# Fitting an antibody Fv to an anti-anti-sigma factor

The surface covered by the binder lay across helices and neighboring strands of an anti-anti-sigma factor from Hymenobacter. It offered hydrophobic side chains, exposed backbone and several charged groups. All structures and binding outcomes described here were predicted by computation rather than measured.

Target sequence: MDILKLSQPNVFVVSLRGKCEGEQGAKQLVDLLREATQKQAGTLWLLCQELTAIDFRAQQALLRHLPFLQQARIKLTLCGLQPAVQRQFEASGLNTLISLLPSEAYKGPRPILR

Starting antibody Fv: VH: QVQLQESGPGLVKPSETLSLTCTVSGFSISRSILHWVRQAPGKGLEWLGVIQFGGDIYYNTPFTSRLTISVDTSKNQFSLKLSSVTAADTAVYYCARPYSPESPHWGQGTLVTVSS VL: EIVLTQSPDFQSVTPKEKVTITCRASQSVLDNLHWYQQKPDQSPKLLIKHVSQSISGIPSRFSGSGSGTDFTLTINSLEAEDAATYYCQQNQVTTSTFGQGTKLEIK

Predicted starting complex, target first:
């Protein structure tokens, strides 16, 4: 999975591209969540328009790290999930623990592709 | 096609253990987050606990010593046991899954009365 | 424990009026605040998730607002079928809680 980052005061914005699968995908996601905590970001945005898959292991890793984001008082929002990925979150119940918004609702800065 | 159905005895004696089962169909219990919620007659909703996918279980603080939540994946069943019950445990008990636009997220509920 | 306090406990309302129900949290729940409707002898039904996000099949007259500790459910142009008890719920922490409920009745 390719990751593009933009850090600003109190905001960490990350664009996720490709497939978040297997042990490596889960590790990439966990490292990103830990980085948001280390930066003391008040808000973490995951831009997911180009995220094509997130497997059960990665979803479980996300679920298990929500209490750490809560303790750090980080608001996590996912923007622009593709319909198939959004249905997976709805089936597992992550959609009630994590705010999911359409791409149009995101009005902040975007990480710059080279 | 998704269904959640609570079952168990409607009457339990004081000091005994209340035991309920939620039987689910149309989804795999091992891949979902599931809650127990209760409502005493004429009162509000009270969250009891949750099992999350991956097996993590969390209880509402007042119930940590009396409440056990478990799952039997082979029967697709989600269970609740509440020990040392009193009349204060008389309630409608609901099993619930998180919101999904294509499926129900609450069972119909089952009344359990604690009485001699 | 995060305590949610709703106001009012009870309100008698007239059809077509705008109704507001408030929920105050004892500590910040960020945007992890949800609203439920429960009609007599029915299971609760989710109306609004994450403060203001709409739910499929819920009439557009229901809306939510607020942040942090202070939240509002608004019913624009109340209908008779909206007579029910309304609950706020937080899941900011794993030990979720509900407000005590607000009962709406039709005059």

The prefixes H: and L: mark the binder's heavy and light chains, each numbered sequentially; unprefixed residues belong to the target. Each candidate was made from, and compared with, the best design so far, called the template.

## The heavy-chain loops and the patch around Leu63 and Leu97

The first candidate carried H:S32H/H:F53A. H:Ser32 had grazed Ala91 and Ser92, while H:Phe53 lay against Phe56, Gln59, Gln60, Leu63, Ser92 and Leu94. The candidate was predicted to be a far weaker hit than the starting design, which remained the template. No reliable pose emerged, so new contacts could not be assigned. Removing a broadly packed aromatic ring was a plausible cause, although the bulkier histidine may have contributed.

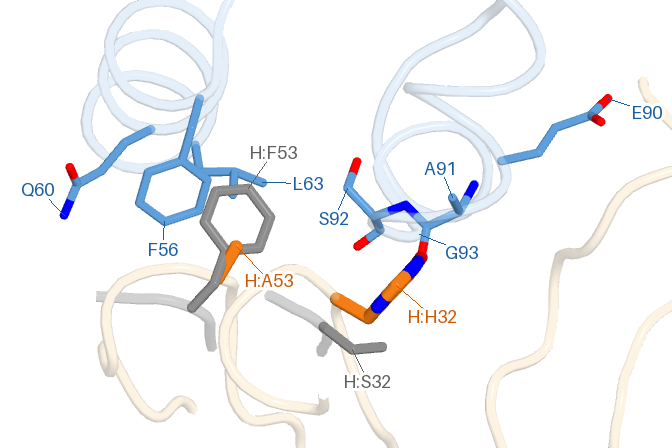
H:F53A and H:S32H near Phe56, Leu63 and Ser92, with old side chains gray, new ones orange and target residues blue. In every panel, a dashed line is a polar contact in that particular model; the text counts only contacts that most of the models share.

In H:Q52Y/L:N32Y, tyrosines replaced a glutamine that touched Leu63 and an asparagine that skimmed Leu97. Predicted binding was better, and this candidate became the template. H:Tyr52 spanned Leu63 and Leu97, L:Tyr32 met Gln70, and CDR-L1 gained contacts with Arg73. An aromatic ring probably suited the two leucines better than a polar amide, though neither mutation was tested alone.

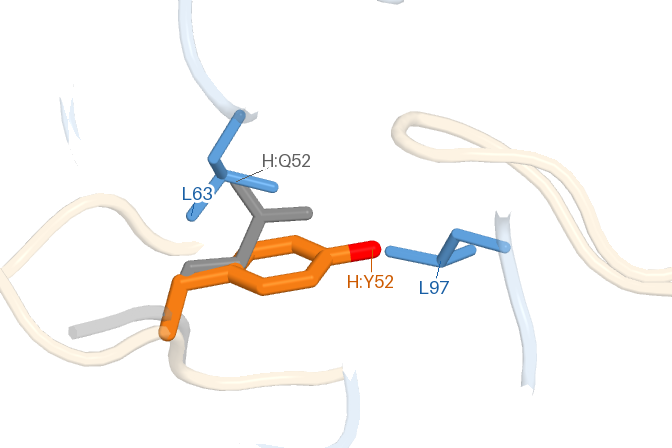
H:Q52Y beside Leu63 and Leu97.

Next came H:G55E/L:N91L. The glycine had no stable target contact, and the asparagine by now only brushed Thr96 and Leu97. The computed effect was to improve binding, and both mutations joined the template. H:Glu55 formed a hydrogen bond with Gln60 and a salt bridge with Arg64, while L:Leu91 settled against Thr96 and Leu97. L:His34 also gained a hydrogen bond to the Thr96 backbone. Charge pairing, nonpolar packing or both could explain the gain.

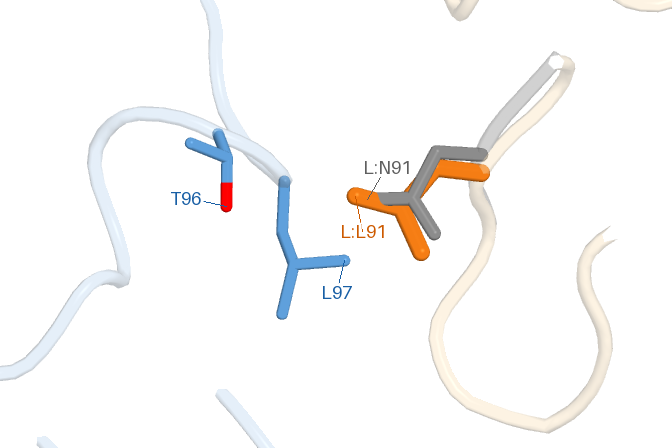
L:N91L beside Thr96 and Leu97.

H:E55I/L:V93I changed that glutamate, the partner of Gln60 and Arg64, and a valine resting on Leu63, Leu66, Pro67 and Leu97. The model made this a far weaker hit than the template. L:Ile93 kept the valine's contacts, including a backbone hydrogen bond to Gln70, but H:Ile55 scarcely reached either polar partner. Isoleucine probably suited that polar site poorly, though the added bulk in CDR-L3 may also have mattered, since L:Thr94 lost contact with Pro67.

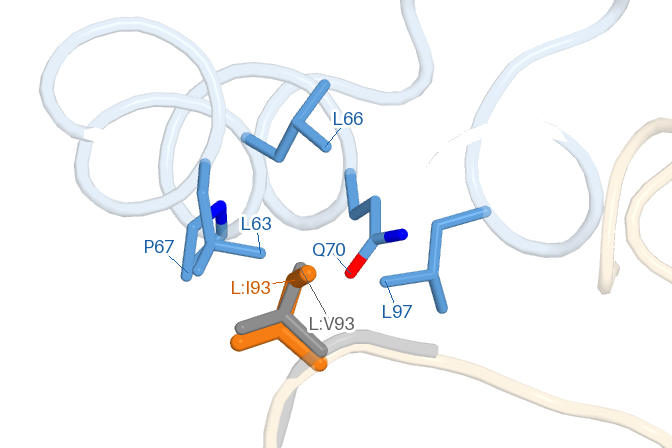
L:V93I among Leu63, Leu66, Pro67, Gln70 and Leu97.

## The light-chain edge, from Arg73 to Ser99

H:R97G/L:S28K replaced an arginine hydrogen-bonded to the Ala91 backbone and a serine whose backbone bonded to Arg73. Predicted binding was on par with that of the template, which was retained. H:Gly97 made no lasting contact and L:Lys28 hardly met Arg73. New packing of H:Pro98 against Ala91 and Ser92 may have offset the losses.

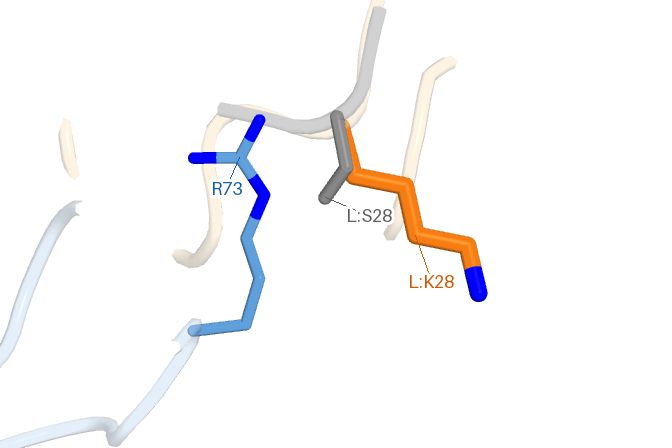
L:S28K beside Arg73.

H:Y52L/L:L30R altered the tyrosine spanning Leu63 and Leu97 and a leucine lying against Arg73 and Lys75. The expected effect was to reduce binding greatly. H:Leu52 reached only Leu63. L:Arg30 stayed against Arg73 and hydrogen-bonded to its backbone and that of Gly42, but left Lys75. The new bonds apparently could not compensate for lost packing, or for a positive charge placed beside basic residues.

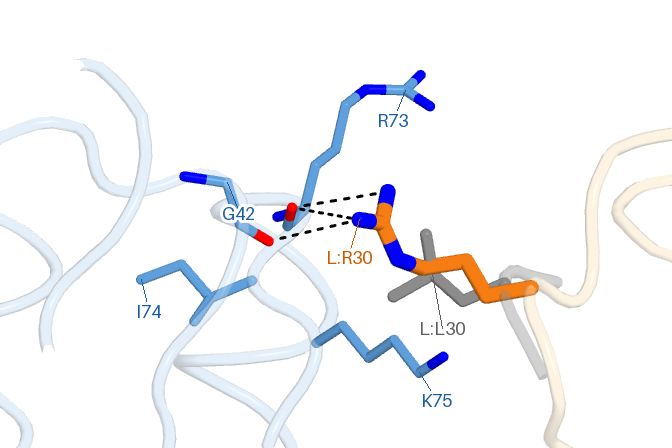
L:L30R near Gly42, Arg73, Ile74 and Lys75.

H:E55Q/L:Q92E neutralized the glutamate paired with Gln60 and Arg64 and put a charge on a residue touching Gln70. This was computed to be a comparable hit, and the template stood. H:Gln55 hydrogen-bonded to both former partners, while L:Glu92 kept Gln70 and added a salt bridge to Arg73. Hydrogen bonding may therefore have sufficed at H:55, unless the new salt bridge masked a loss.

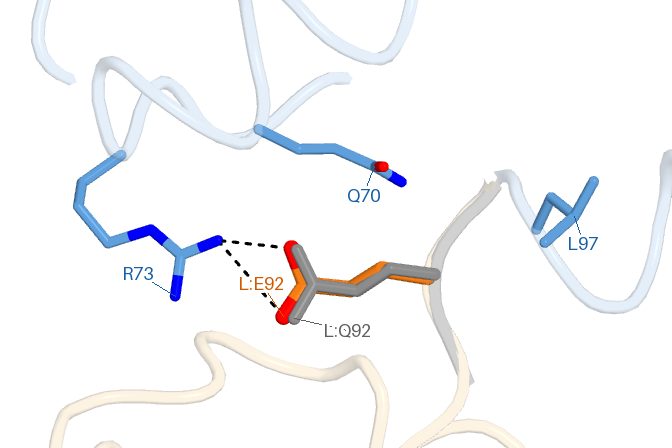
L:Q92E near Gln70, Arg73 and Leu97.

L:H34R/L:H50I replaced two histidines. L:His34 had bonded to the Thr96 backbone; L:His50 had bonded to the backbones of Asn95 and Ile98 and lain along Thr96 through Ser99. Modelled binding was about equal to that of the template, so neither mutation was kept. Both new residues touched Thr96, and L:Ile50 also met Ser99. These contacts, with fresh packing of H:Tyr99 against Asn95 and Thr96, perhaps made up for the missing hydrogen bonds.

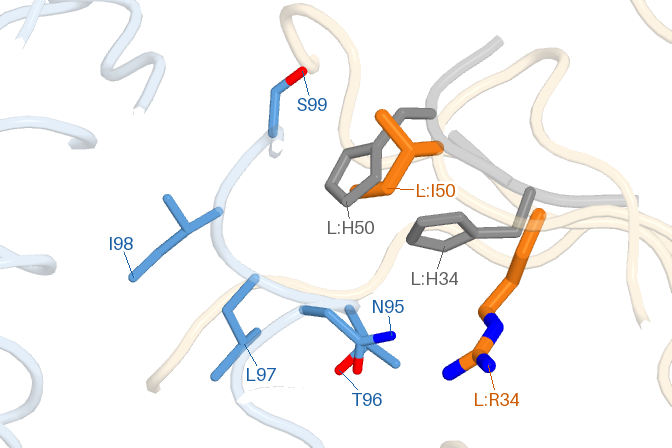
L:H50I and L:H34R along the stretch from Asn95 to Ser99.

L:L30M/L:Y32L changed the leucine on Arg73 and Lys75 and the tyrosine on Gln70. The pair did essentially nothing to predicted binding and was not carried forward. L:Met30 extended across Gln70, Arg73, Ile74 and Lys75, and L:Leu32 touched Gln70 and Leu97. Uncharged packing seemed to be preserved, but the additional contacts brought no evident advantage.

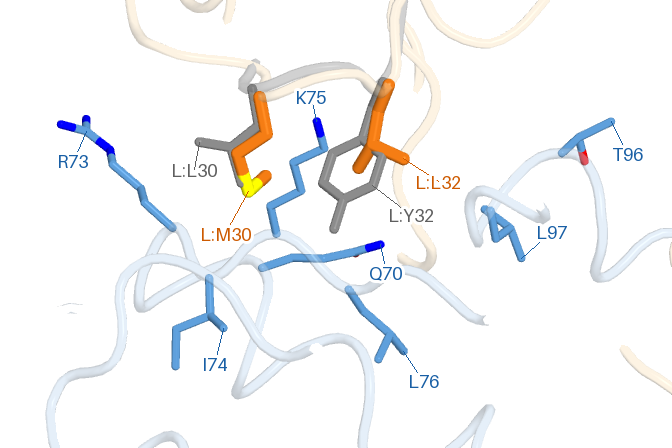
L:L30M and L:Y32L near Gln70, Arg73, Lys75 and Leu97.

## The Phe56 helix and the Asn95 to Leu101 segment

H:F53D/L:Q92D put aspartates in place of the phenylalanine covering Phe56, Gln60, Leu63 and Ser92 and the glutamine against Gln70. The prediction was a far weaker hit than the template. L:Asp92 kept Gln70 and added a hydrogen bond to it, but H:Asp53 retained only Phe56, and H:Ile33 lost its backbone bond to Ser92. As with the earlier alanine, loss of the ring from a largely hydrophobic site was the likely cause.

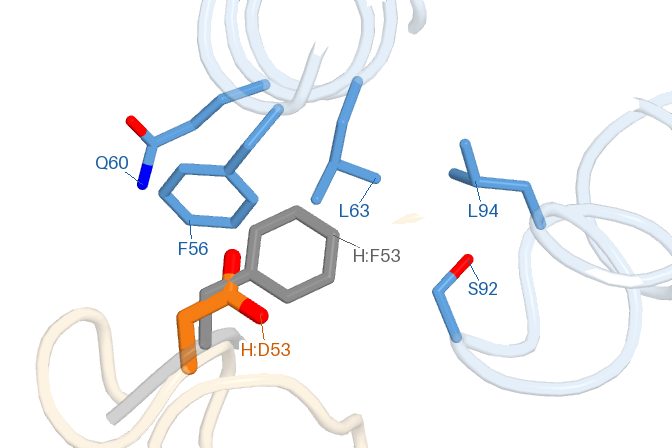
H:F53D among Phe56, Gln60, Leu63, Ser92 and Leu94.

L:H50M/L:V93Y replaced the histidine bonded to Asn95 and Ile98 and the valine seated on Leu63, Leu66, Pro67 and Leu97. Computed binding was worse than the template's. L:Met50 lay along Thr96 to Ile98 without the hydrogen bonds, and L:Tyr93 missed Leu66 and Leu97. Because isoleucine had been tolerated at L:50, albeit alongside L:Arg34, a poor fit of the large tyrosine was a reasonable suspicion.

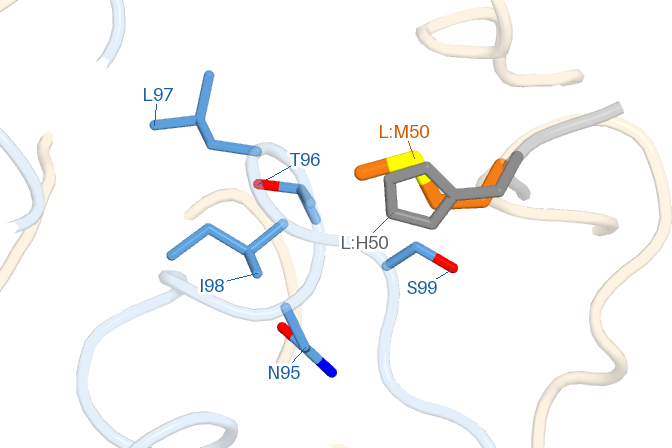
L:H50M along the stretch from Asn95 to Ser99.

H:R31Q/L:Q53E changed an arginine resting on Phe56 and a glutamine that hydrogen-bonded to Ser99 and touched Leu101. The predicted effect was to reduce binding. L:Glu53 preserved both contacts, whereas H:Gln31 only grazed Phe56 and Ser92. The loss may have come from removing arginine's favorable contact with an aromatic ring, although a cost from the new negative charge could not be excluded.

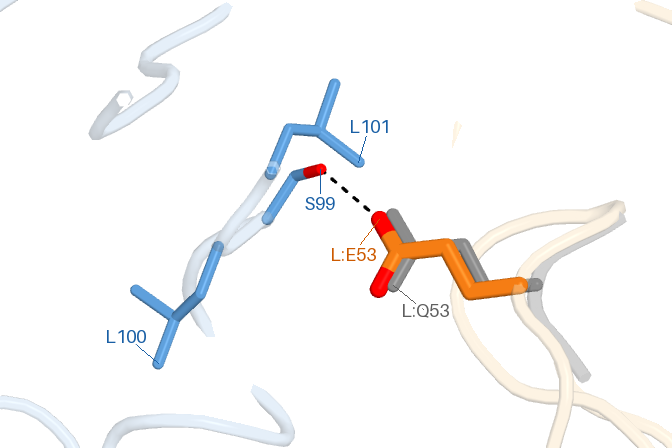
L:Q53E beside Ser99, Leu100 and Leu101.

H:Y52V/L:L30Q again altered the tyrosine on Leu63 and Leu97 and the leucine on Arg73 and Lys75. It was modelled as a weaker hit than the template. H:Val52 hardly reached Leu63, L:Gln30 kept only Lys75, and L:His50 lost its packing against Thr96 and Leu97. Valine was probably too short to bridge the two leucines, though either mutation could have contributed.

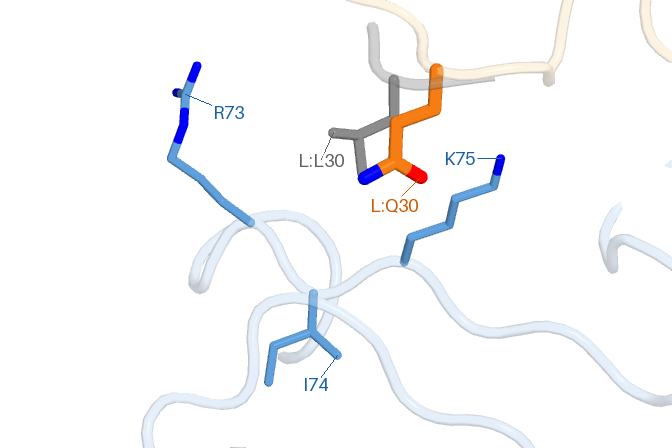
L:L30Q beside Arg73, Ile74 and Lys75.

H:R31L/L:H50S replaced the arginine on Phe56 and the histidine that engaged Asn95 through Ser99. Binding was expected to be far worse than the template's. H:Leu31 merely brushed Ser92, and L:Ser50 did the same to Asn95 and Thr96. Heavy-chain hydrogen bonds to Ala91 and Ser92 also disappeared. Unlike isoleucine or methionine, serine offered little packing at L:50, so two separate parts of the interface probably loosened together.

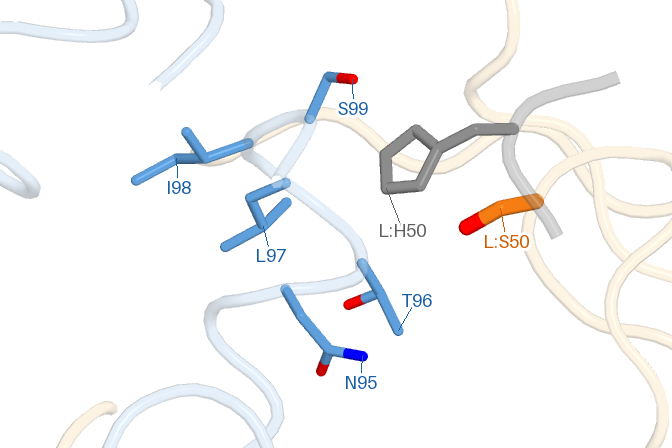
L:H50S along the stretch from Asn95 to Ser99.

## Around Arg64, Pro67 and Gln70

L:L91T/L:T94I changed two CDR-L3 residues, the leucine against Thr96 and Leu97 and the threonine against Pro67. The computed effect was to reduce binding sharply. The complex could not be modelled with confidence, so contacts offered no explanation. Lost hydrophobic reach at L:91 and crowding at L:94 were both possible.

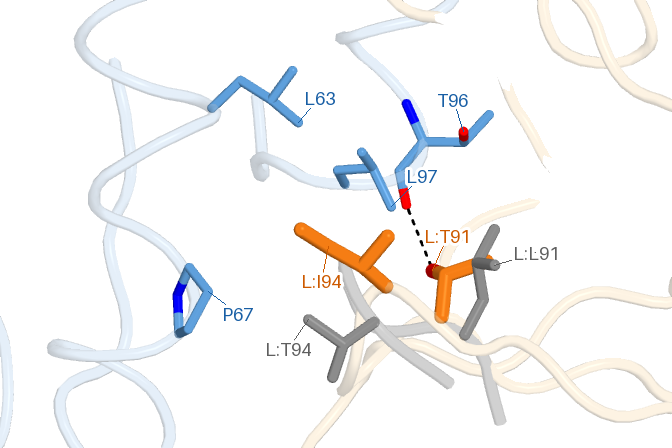
L:L91T and L:T94I near Leu63, Pro67, Thr96 and Leu97.

H:D56K/L:L30D replaced an aspartate salt-bridged to Arg64 and the leucine on Arg73 and Lys75. This candidate was predicted to be a far weaker hit than the template. Neither new residue held a steady contact, and hydrogen bonds to Gln60, Ala91 and Ser92 were lost. Arg64 probably repelled the lysine. Aspartate at L:30 had a suitable charge for its basic neighbors, but apparently could not replace leucine's packing along their side chains.

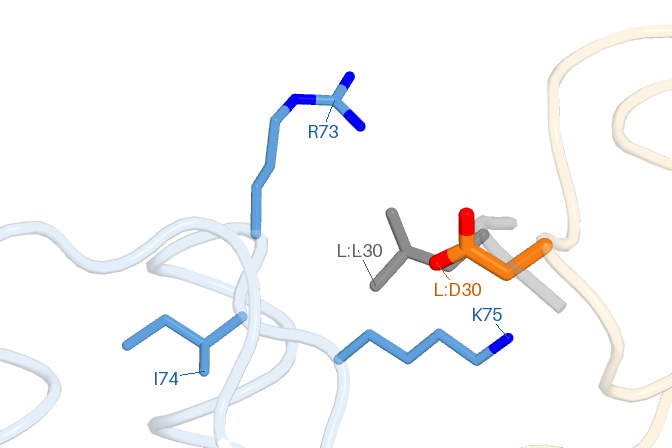
L:L30D beside Arg73, Ile74 and Lys75.

H:D56Y/L:Y32H changed the same partner of Arg64, together with the tyrosine on Gln70. Predicted binding was on par with that of the template, which stayed in place. H:Tyr56 lay against Arg64, L:His32 only skimmed Gln70 and Leu97, and H:Glu55 lost its bonds to Gln60 and Arg64. Aromatic packing on the arginine may have substituted for the salt bridges, which thus appeared replaceable.

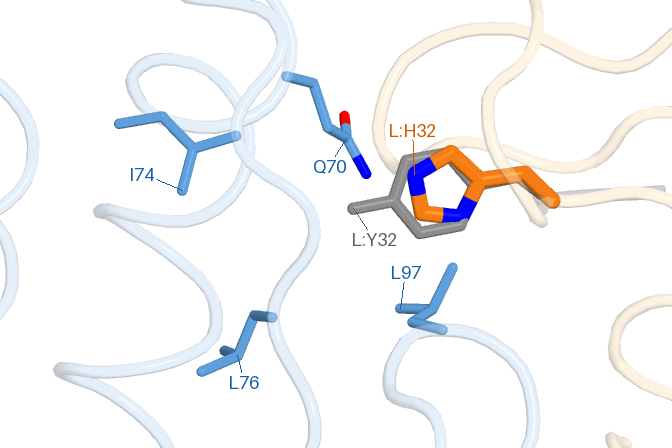
L:Y32H near Gln70, Ile74, Leu76 and Leu97.

H:Y52R/L:Y32P replaced the tyrosine on Leu63 and Leu97 and the one on Gln70. The modelled effect was to reduce binding. H:Arg52 touched only Leu63, L:Pro32 met Leu97 instead of Gln70, and H:Ile33 lost its packing along Ser92 to Leu94. Once more a substitute at H:52 failed to span both leucines, a likely cost, although proline may also have strained CDR-L1.

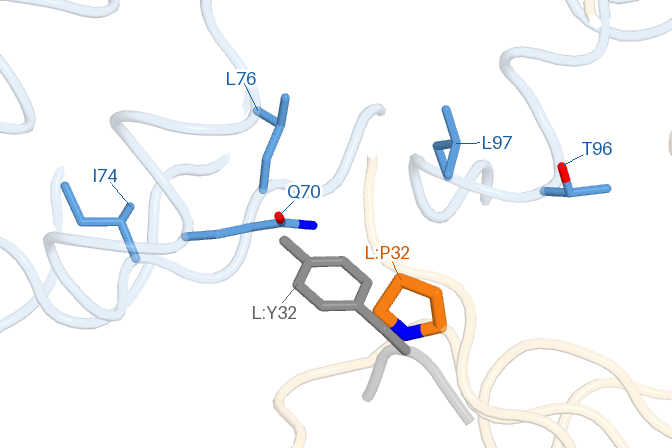
L:Y32P near Gln70, Ile74, Thr96 and Leu97.

## The interface as a whole

The best design was the third candidate, carrying H:Q52Y/H:G55E/L:N32Y/L:N91L relative to the start. It was predicted to bind far better than the starting Fv, and its interface was modelled with confidence.

Final antibody Fv: VH: QVQLQESGPGLVKPSETLSLTCTVSGFSISRSILHWVRQAPGKGLEWLGVIYFGEDIYYNTPFTSRLTISVDTSKNQFSLKLSSVTAADTAVYYCARPYSPESPHWGQGTLVTVSS VL: EIVLTQSPDFQSVTPKEKVTITCRASQSVLDYLHWYQQKPDQSPKLLIKHVSQSISGIPSRFSGSGSGTDFTLTINSLEAEDAATYYCQQLQVTTSTFGQGTKLEIK

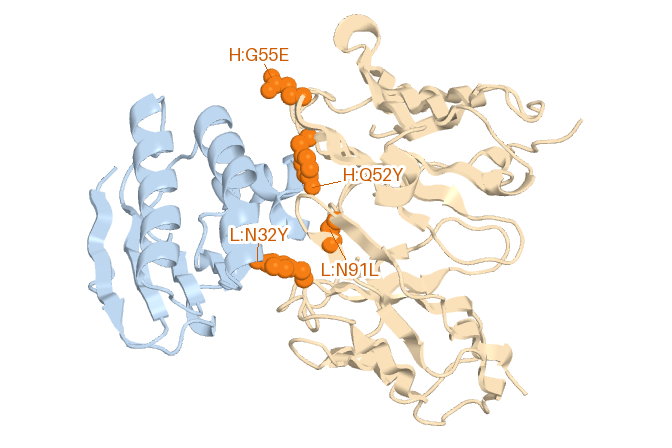
The final complex, with the target pale blue, the binder pale orange and the side chains that differ from the start shown as orange spheres.

Because mutations came in pairs, preferences at single positions remained inferences. The predictions chiefly favored close coverage of Phe56, Leu63 and Leu97: aromatic rings at H:52 and H:53, leucine at L:91, a compact valine at L:93, and arginine at H:31 against Phe56.

Around that core, they favored glutamate or glutamine at H:55 and aspartate or tyrosine at H:56, facing Arg64. Leucine or methionine at L:30 suited Arg73 and Lys75. At L:50, histidine offered both packing and hydrogen bonds to exposed backbone, although isoleucine served when paired with L:Arg34. L:32 was more permissive, accepting tyrosine, leucine or histidine.

The predictions disfavored candidates that removed the ring at H:52 or H:53, shrank L:91, enlarged L:93 or put serine at L:50. They likewise argued against isoleucine at H:55, a positive charge at H:56, and polar or charged side chains at L:30, even when the charge looked complementary to the target.